The starting design is a nanobody (VHH) modelled against a DsrE family protein, with its binding loops lying across a patch of acidic and nonpolar residues.

Target sequence: MVNAAIVILAGTESHADTGRLVNGLEAAKEFAENDEDELELIFDGAGTQWVEELEDEDHDYHDLYESVQDEAAVCDYCAGAFGVDDAVEDQGLVRIDENEGHPSVRSMVDDDYEIITF

Starting nanobody: QVQLVESGGGMVQPGGSLRLSCAASGFLFVTHAMSWVRRAPGKGPEWVSVILAGDDTTSYADSVEGRFTISRDNAKNTLYLQMNSLKPEDTALYYCARARKLDPDDFDYWGQGTQVTVSS

Predicted structure:
């Protein structure tokens, strides 16, 4: 039984960024497939842009995203800052604002989450 | 480990009020929709109310709407149910339940329940 927080920070502008996204989503999927694990998948910073981009059914990684989408949450402040509020609302994604509009890293540590950033 | 612990139940006369609490631990409370479900004697489970994560949108079963208020305190990891104008038909074991994200009808963890009895 593991508490894992997979945090996607990589933006959308390069092949390397896409590689980090994919590795993060695959890691999230691995935890999601173990029923004894608690998973948070968090899109933060420039990474919030992915929820808009991956919504496109023709995107190569749309199906991978969809497989973990029900685990996803976004940083509230960053969703606004990166202009993806509409995509977040359309998908019904949870917005986390616990720490001045951001996810609270301290709360996740306090709840024994292993925090892994991509 | 996910834990949900209900409290605040008891005996009350018709027309009375009770406030139920559910202490949550072992998961990131703020990201989960939470529900109250009740089980009257000899009956199956009946959904009572849900509060969604994020914007705290609430919904109620027709039988309790206007009388019950669900709320949450994310800083205390606590879910509440304020029950007013109680009726004998509200007598039940009340459970706190955690919904899976994006499927508020699919509950993956339950508490042990707290008994509410409404009688003269």
């Amino acid at each position: 039984m593991v508490n894992a927080a997979i945090v996607i920070l990589a933006g959308t502008e390069s092949h390397a960024d896409t590689g980090r996204l994919v590795n993060g989503l695959e890691a999230a999927k691995e935890f999601a497939e173990n029923d004894e694990d608690e998973l948070e998948l968090i899109f933060d910073g420039a990474g919030t842009q992915w929820v808009e981009e991956l919504e496109d059914e023709d995107h190569d990684y749309h199906d991978l995203y969809e497989s973990v989408q029900d685990e996803a949450a976004v940083c509230d402040y960053c969703a606004g800052a990166f202009g993806v509020d509409d995509a977040v609302e359309d998908q019904g994604l949870v917005r986390i604002d616990e720490n001045e509009g951001h996810p609270s890293v301290r709360s996740m540590v306090d709840d024994d989450y292993e925090i892994i950033t991509f | 480990q996910v834990q949900l612990v209900e409290s605040g139940g008891g005996m009350v006369q018709p027309g009375g009020s009770l406030r139920l609490s559910c202490a949550a631990s072992g998961f990131l409370f703020v990201t989960h929709a939470m529900s109250w479900v009740r089980r009257a004697p000899g009956k199956g489970p009946e959904w009572v109310s849900v509060i969604l994560a994020g914007d705290d949108t609430t919904s109620y079963a027709d039988s309790v709407e206007g009388r019950f208020t669900i709320s949450r305190d994310n800083a205390k990891n606590t879910l509440y149910l304020q029950m007013n104008s109680l009726k004998p038909e509200d007598t039940a074991l009340y459970y706190c339940a955690r919904a899976r994200k994006l499927d508020p009808d699919d509950f993956d963890y339950w508490g042990q329940g707290t008994q509410v009895t409404v009688s003269s």

All the structures and binding effects here are computed estimates that only experiments could confirm. Numbering runs sequentially along each chain and follows no antibody scheme.

The site centres on two strand glutamates of the target. Glu38 forms a salt bridge with the binder's Arg98, while Glu40 forms one with the binder's Lys101 and takes a hydrogen bond from its Thr31. Around them, binder Leu28 in CDR1 rests against target Met108, Ala53 in CDR2 meets target Val94, and Leu102 in CDR3 lies against target Gln69 and Asp70. The nanobody's first two residues reach target Met1 and Glu38.

## Trial 1: Positions 26 and 31

CDR1 receives threonine in place of Gly26 and methionine in place of Thr31. The glycine only grazes target Asn3 and Glu38, whereas Thr31 hydrogen-bonds to target Glu40 and fits against Val94 and Ile96. The pair is strongly disfavored by the calculation, and no reliable pose emerges. Methionine cannot replace the hydroxyl's hydrogen bond, a plausible cause, though either mutation could contribute.

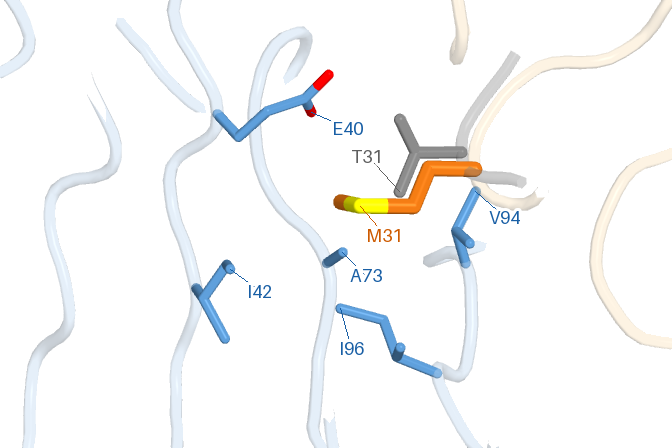
Methionine in place of Thr31 near target Glu40, Val94 and Ile96, with the old side chain gray, the new one orange and target residues blue. Only one of the repeated predictions is pictured each time, with dashes for its possible hydrogen bonds; some don't hold up in repeat predictions, and the text doesn't count them.

## Trial 2: Position 109

Phenylalanine goes in place of Tyr109, a CDR3 residue in marginal contact with target Glu38. The predicted effect is neutral, so the starting sequence remains the working design. The new ring skims the same glutamate, suggesting that the hydroxyl does little here.

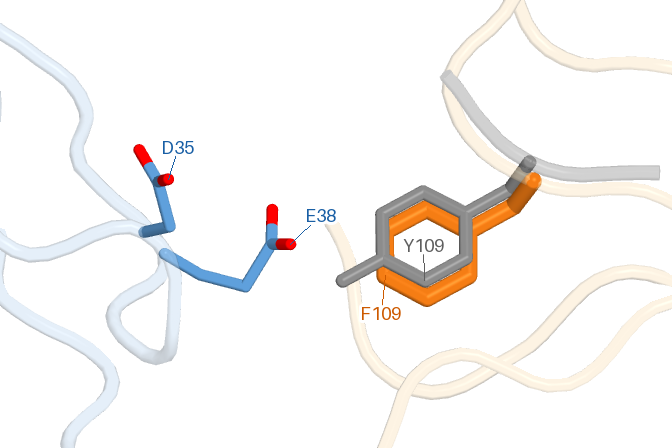
Phenylalanine in place of Tyr109, with target Asp35 and Glu38.

## Trial 3: Positions 30 and 98

This trial combines methionine in place of Val30 with isoleucine in place of Arg98. The valine lightly brushes target Val94, Ile96 and Glu98, and the arginine pairs with target Glu38. The variant is far inferior by the score and cannot be placed with confidence. Losing the salt bridge probably matters, but its cost cannot be separated from that of the longer side chain at 30.

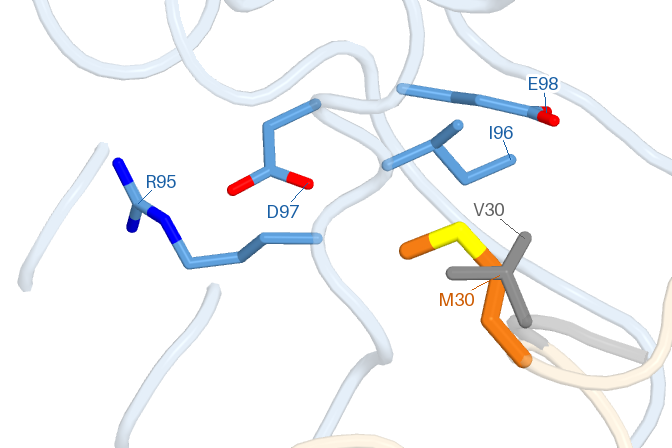
Methionine in place of Val30, beside the target loop from Arg95 to Glu98.

## Trial 4: Position 30

Histidine in place of Val30 is the only mutation, at the same loose contact with target Val94, Ile96 and Glu98. It is predicted to destabilize the complex, and the pose becomes uncertain. A polar ring may fit poorly beside the nonpolar side chains of this target loop.

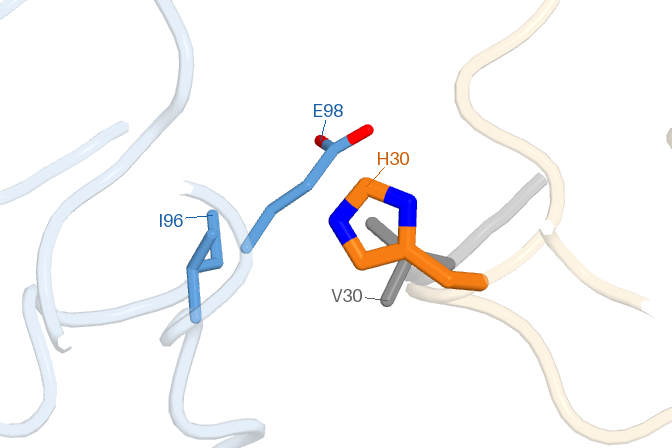
Histidine in place of Val30, with target Ile96 and Glu98.

## Trial 5: Position 31

Next comes proline in place of Thr31, the residue that bonds to target Glu40 and nestles against Val94 and Ile96. The predicted effect is negative. There is no dependable pose to inspect, but proline lacks the hydroxyl and restricts the backbone, and either could unsettle CDR1.

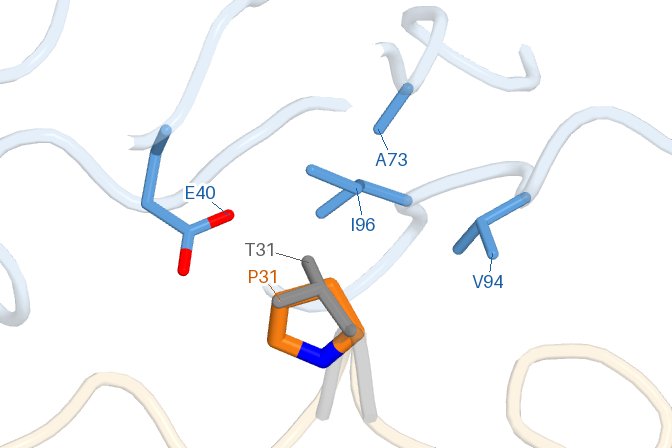
Proline in place of Thr31, among target Glu40, Ala73, Val94 and Ile96.

## Trial 6: Position 98

Asparagine in place of Arg98 changes the binder's salt-bridge partner for target Glu38. This is computed to be unfavorable, with no well-defined binding mode. Asparagine is polar but short and neutral, so the position seems to need arginine's charge, its reach, or both.

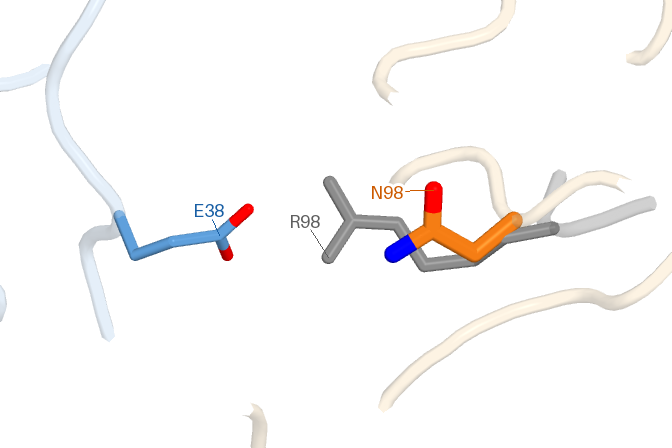
Asparagine in place of Arg98, with target Glu38.

## Trial 7: Positions 32 and 54

The binder takes tyrosine in place of His32 in CDR1 and serine in place of Gly54 in CDR2. The old residues make only glancing contact, with target Glu40 and Arg95 respectively. The pair is favored by the calculation, and both mutations enter the working design.

Ser54 hydrogen-bonds to the backbone of target Arg95, while Tyr32 lies loosely along target Glu38, Leu39 and Glu40. Elsewhere, binder Val30 closes on target Glu98 and binder Lys101 on target Val94. The new hydrogen bond is an attractive explanation, although this trial alone cannot divide the credit.

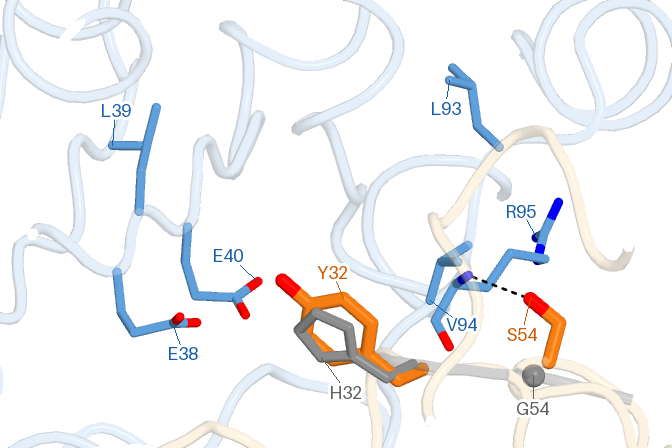
Serine in place of Gly54 and tyrosine in place of His32, with target Glu38 to Glu40 and Leu93 to Arg95.

## Trial 8: Position 100

Tyrosine is tried in place of Arg100, a CDR3 residue with no persistent target contact. The result is inferior by the score. Tyrosine makes no lasting contact either, so the contacts leave this unexplained. Removing a positive charge near an acidic surface is one possibility.

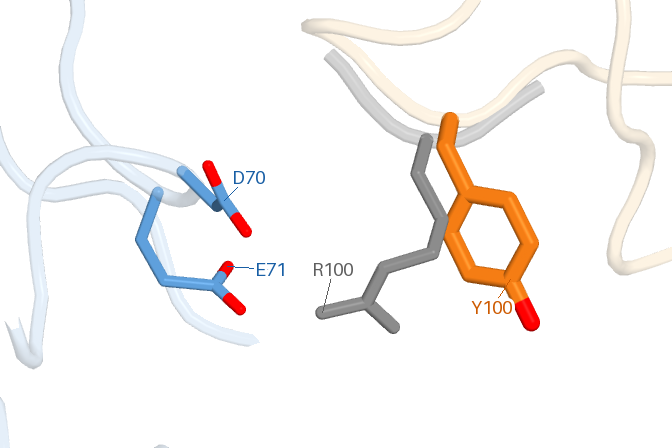
Tyrosine in place of Arg100, with target Asp70 and Glu71.

## Trial 9: Position 54

Glycine returns in place of Ser54, which bonds to the backbone of target Arg95, while binder Tyr32 stays. The reversion is predicted to destabilize the complex. The hydrogen bond disappears, as does the close contact between binder Val30 and target Glu98. Serine therefore appears to contribute in its own right and is kept. Whether Tyr32 also helps remains open.

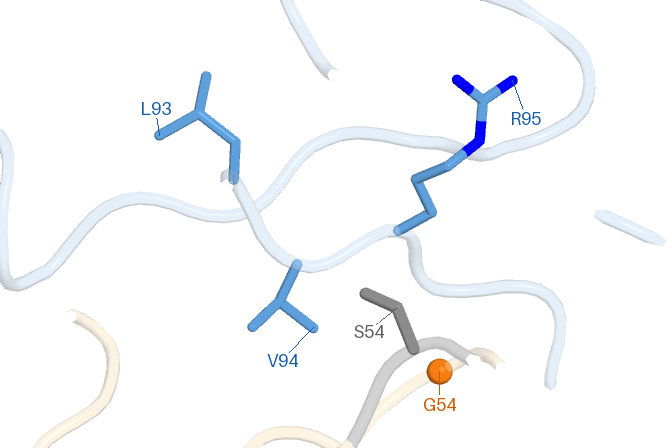
Glycine in place of Ser54, beside target Leu93, Val94 and Arg95.

## Trial 10: Positions 52 and 102

Methionine goes in place of both Leu52, which has no consistent target contact, and Leu102, which leans on target Gln69 and Asp70. By the score the variant is about level with the working design, which stays as it is. Met52 remains unengaged, and Met102 meets target Asp70 and Leu93, apparently trading one contact for another of similar worth.

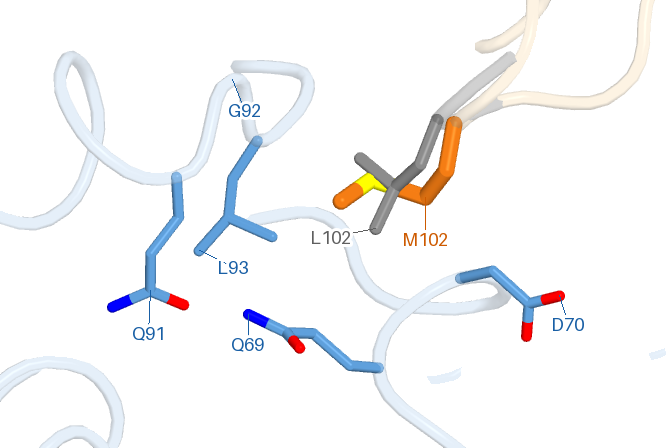
Methionine in place of Leu102, near target Gln69, Asp70 and Leu93.

## Trial 11: Position 26

Isoleucine in place of Gly26 adds a side chain where the binder just reaches target Asn3 and Glu38. The mutation is disfavored by the calculation. Ile26 gains a backbone hydrogen bond to target Asp111, but binder Lys101 loses its contact with target Val94. A branched residue may shift the loop and alter how the nanobody sits, at a cost the extra bond does not repay.

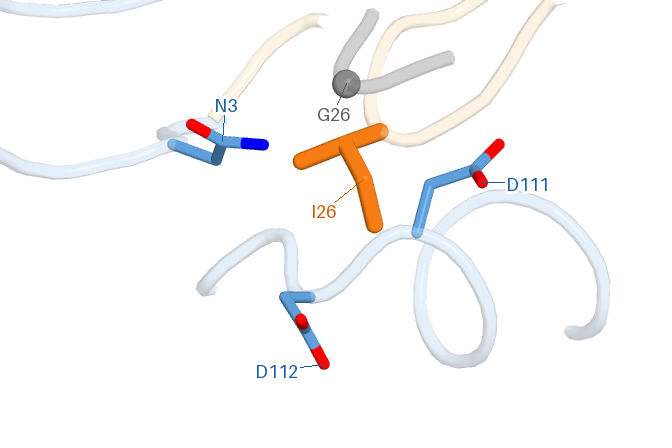
Isoleucine in place of Gly26, with target Asn3, Asp111 and Asp112.

## Trial 12: Positions 28 and 31

Tryptophan in place of Leu28 comes with lysine in place of Thr31. The leucine sits among target Glu40, Met108 and Tyr113, with a backbone hydrogen bond to the last, and the threonine bonds to target Glu40 beside Val94 and Ile96. The predicted effect is strongly negative, and no trustworthy pose results. Both replacements may be too large for these sites, even though lysine's charge suits a glutamate. Neither can be blamed alone.

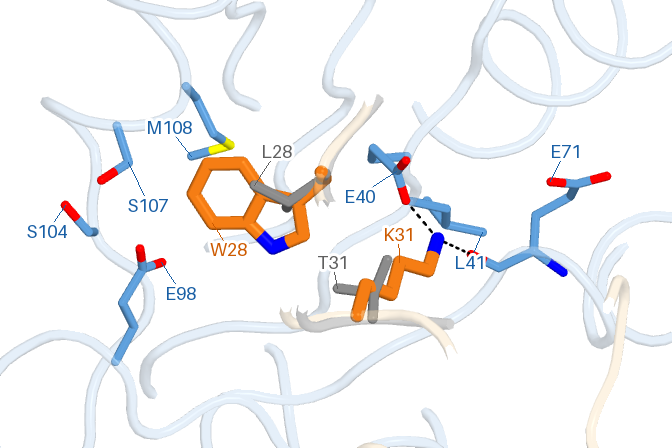
Tryptophan in place of Leu28 and lysine in place of Thr31, with target residues including Glu40, Glu71, Glu98 and Met108.

## Trial 13: Position 101

Here histidine stands in place of Lys101. The lysine forms a salt bridge with target Glu40, hydrogen-bonds to the backbone of target Glu71, and lies against that residue and Val94. The change is computed to be highly unfavorable, leaving the binder without a settled position. Histidine is shorter and mostly uncharged at neutral pH, so it probably cannot sustain either polar interaction.

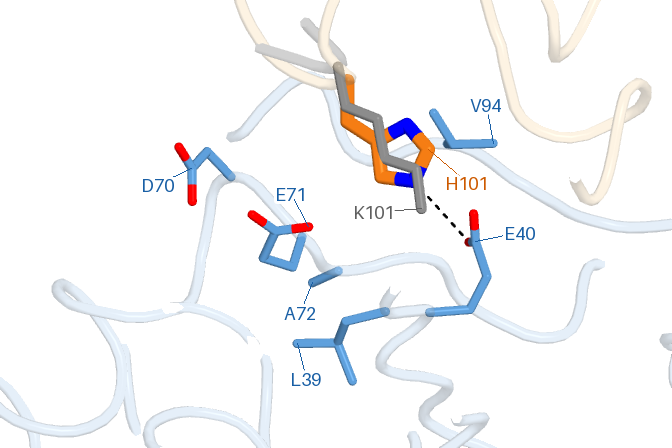
Histidine in place of Lys101, near target Glu40, Glu71 and Val94.

## Trial 14: Position 102

Threonine in place of Leu102 puts a small polar residue where leucine rests on target Gln69 and Asp70. This is predicted to stabilize the complex, and Thr102 joins Tyr32 and Ser54 in the working design.

The threonine only skims target Asp70 and Glu71. Binder Val30 now engages target Ile96, while binder Gln1, Leu28 and Ala53 give up their packing against target Met1, Tyr113 and Val94 respectively. A smaller, polar side chain may suit this acidic edge and let CDR1 settle toward the target loop, though the contacts explain the gain only in part.

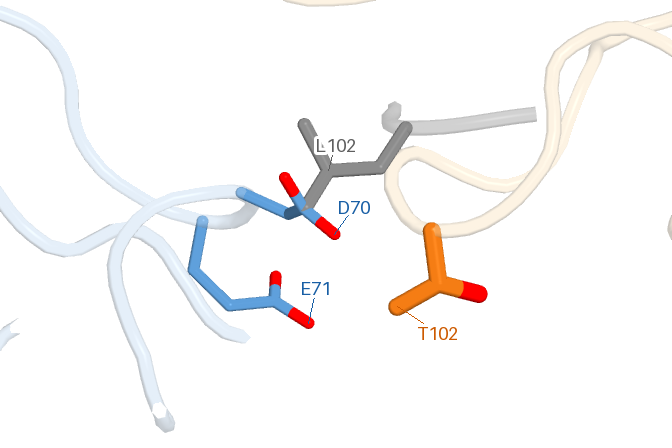
Threonine in place of Leu102 beside target Asp70 and Glu71, with the old binder laid onto the new pose.

## Trial 15: Position 28

Aspartate goes in place of Leu28, which contacts target Glu40 and Met108 and makes a backbone hydrogen bond to target Tyr113. The variant is far inferior by the score, and its placement is unresolved. The likely reason is that aspartate removes nonpolar surface from beside the methionine and brings a negative charge up to the glutamate.

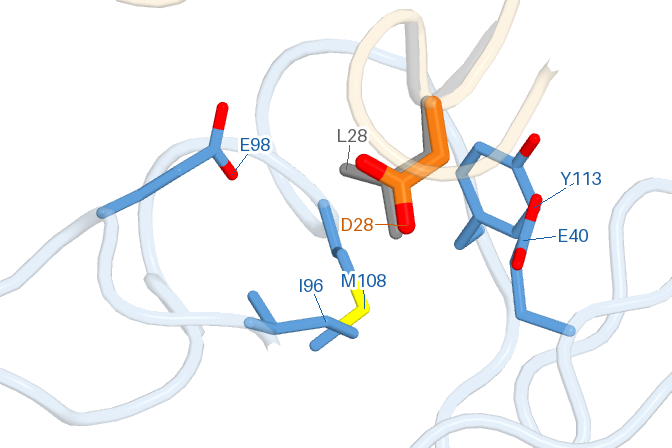
Aspartate in place of Leu28, laid onto the earlier design's pose, near target Glu40, Met108 and Tyr113.

## Trial 16: Position 30

Isoleucine in place of Val30 adds one carbon to a residue now seated against target Ile96 and Glu98. The predicted effect is positive, and the working design takes up Ile30. It keeps the same partners, while binder Leu28 loses its backbone hydrogen bond to target Tyr113. No new contact accounts for the gain, but isoleucine may fill the space better while keeping the branched, nonpolar shape of valine, which neither histidine nor methionine has.

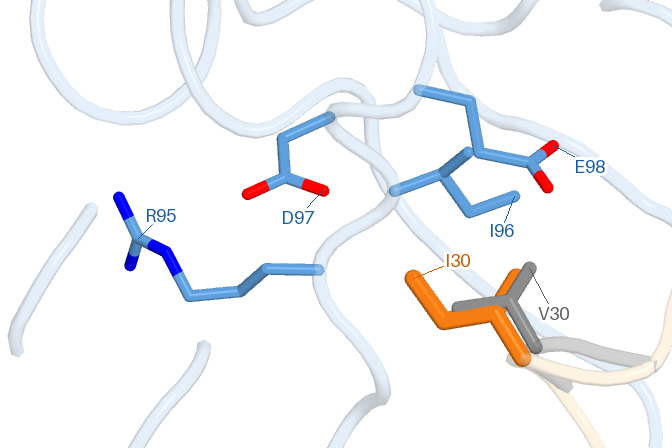
Isoleucine in place of Val30, along target Arg95, Ile96, Asp97 and Glu98.

## Trial 17: Positions 98 and 109

Phenylalanine is put in place of both Arg98, the partner of target Glu38, and Tyr109, which grazes target Met1 and Glu38. Together they are predicted to destabilize the complex greatly, and no convincing pose is found. Since the mutation at 109 is neutral on its own in the starting design, the lost salt bridge is the likelier cause.

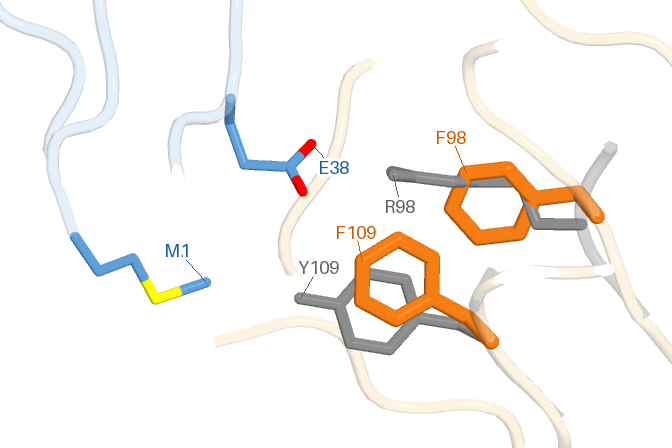
Phenylalanine in place of Arg98 and Tyr109, laid onto the earlier design's pose, with target Met1 and Glu38.

## Trial 18: Position 102

Leucine comes back in place of Thr102, which sits lightly by target Asp70 and Glu71. This reversion is strongly disfavored by the calculation. Leucine again meets target Gln69 and Asp70, and binder Gln1 and Val2 rest on target Met1 and Glu38. Binder Gly26 also gains a backbone hydrogen bond to target Asn3. However, binder Ile30 loses its hold on target Ile96, and binder Ser54 its hold on target Gly92. Leucine seems to tip the nanobody toward its N-terminal contacts and away from more valuable ones.

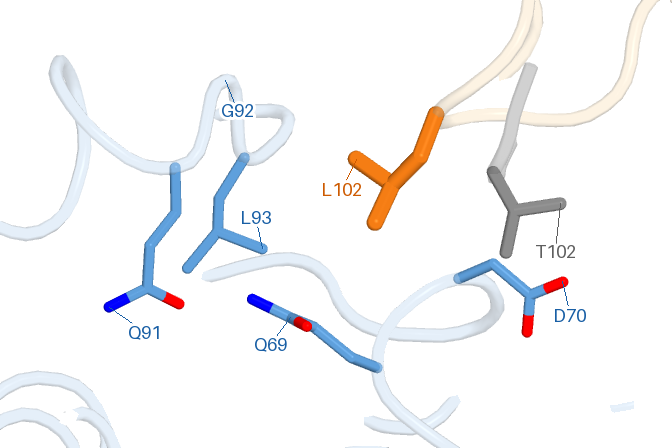
Leucine in place of Thr102 near target Gln69, Asp70 and Leu93, with the old binder laid onto the new pose.

## The resulting design

The best design is the one from trial 16, carrying Ile30, Tyr32, Ser54 and Thr102. It is far superior to the start by the score, and its interface is predicted with moderate confidence.

Final nanobody: QVQLVESGGGMVQPGGSLRLSCAASGFLFITYAMSWVRRAPGKGPEWVSVILASDDTTSYADSVEGRFTISRDNAKNTLYLQMNSLKPEDTALYYCARARKTDPDDFDYWGQGTQVTVSS

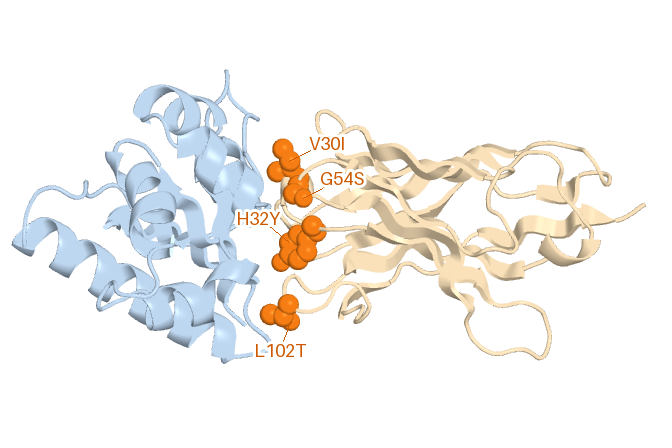
The whole final complex, with the target pale blue, the binder pale orange and the side chains that differ from the start as orange spheres.

## What this target wants from a binder

The predictions favor long, positively charged side chains facing the target's strand glutamates: binder Arg98 for Glu38 and binder Lys101 for Glu40. In CDR1 they favor compact residues. Thr31 offers a hydroxyl to target Glu40 while touching Ile96, Leu28 supplies nonpolar surface for target Met108, and a branched Ile30 fits against target Ile96 and Glu98.

At the edges, small polar residues are preferred. Binder Ser54 lies against target Gly92 in the final model, although its earlier hydrogen bond is no longer among the main contacts. Threonine is favored over leucine at binder position 102 despite touching less. The calculation also supports keeping the binder's Gly26 and Arg100, while the separate value of its Tyr32 is untested.

The changes to avoid, on these predictions, are removing the positive charges from CDR3, putting an acid at binder position 28, and replacing the compact CDR1 residues with much bulkier ones or with proline. Extra contacts at the binder's N-terminus are not expected to make up for a looser fit against the target loop from Gly92 to Glu98.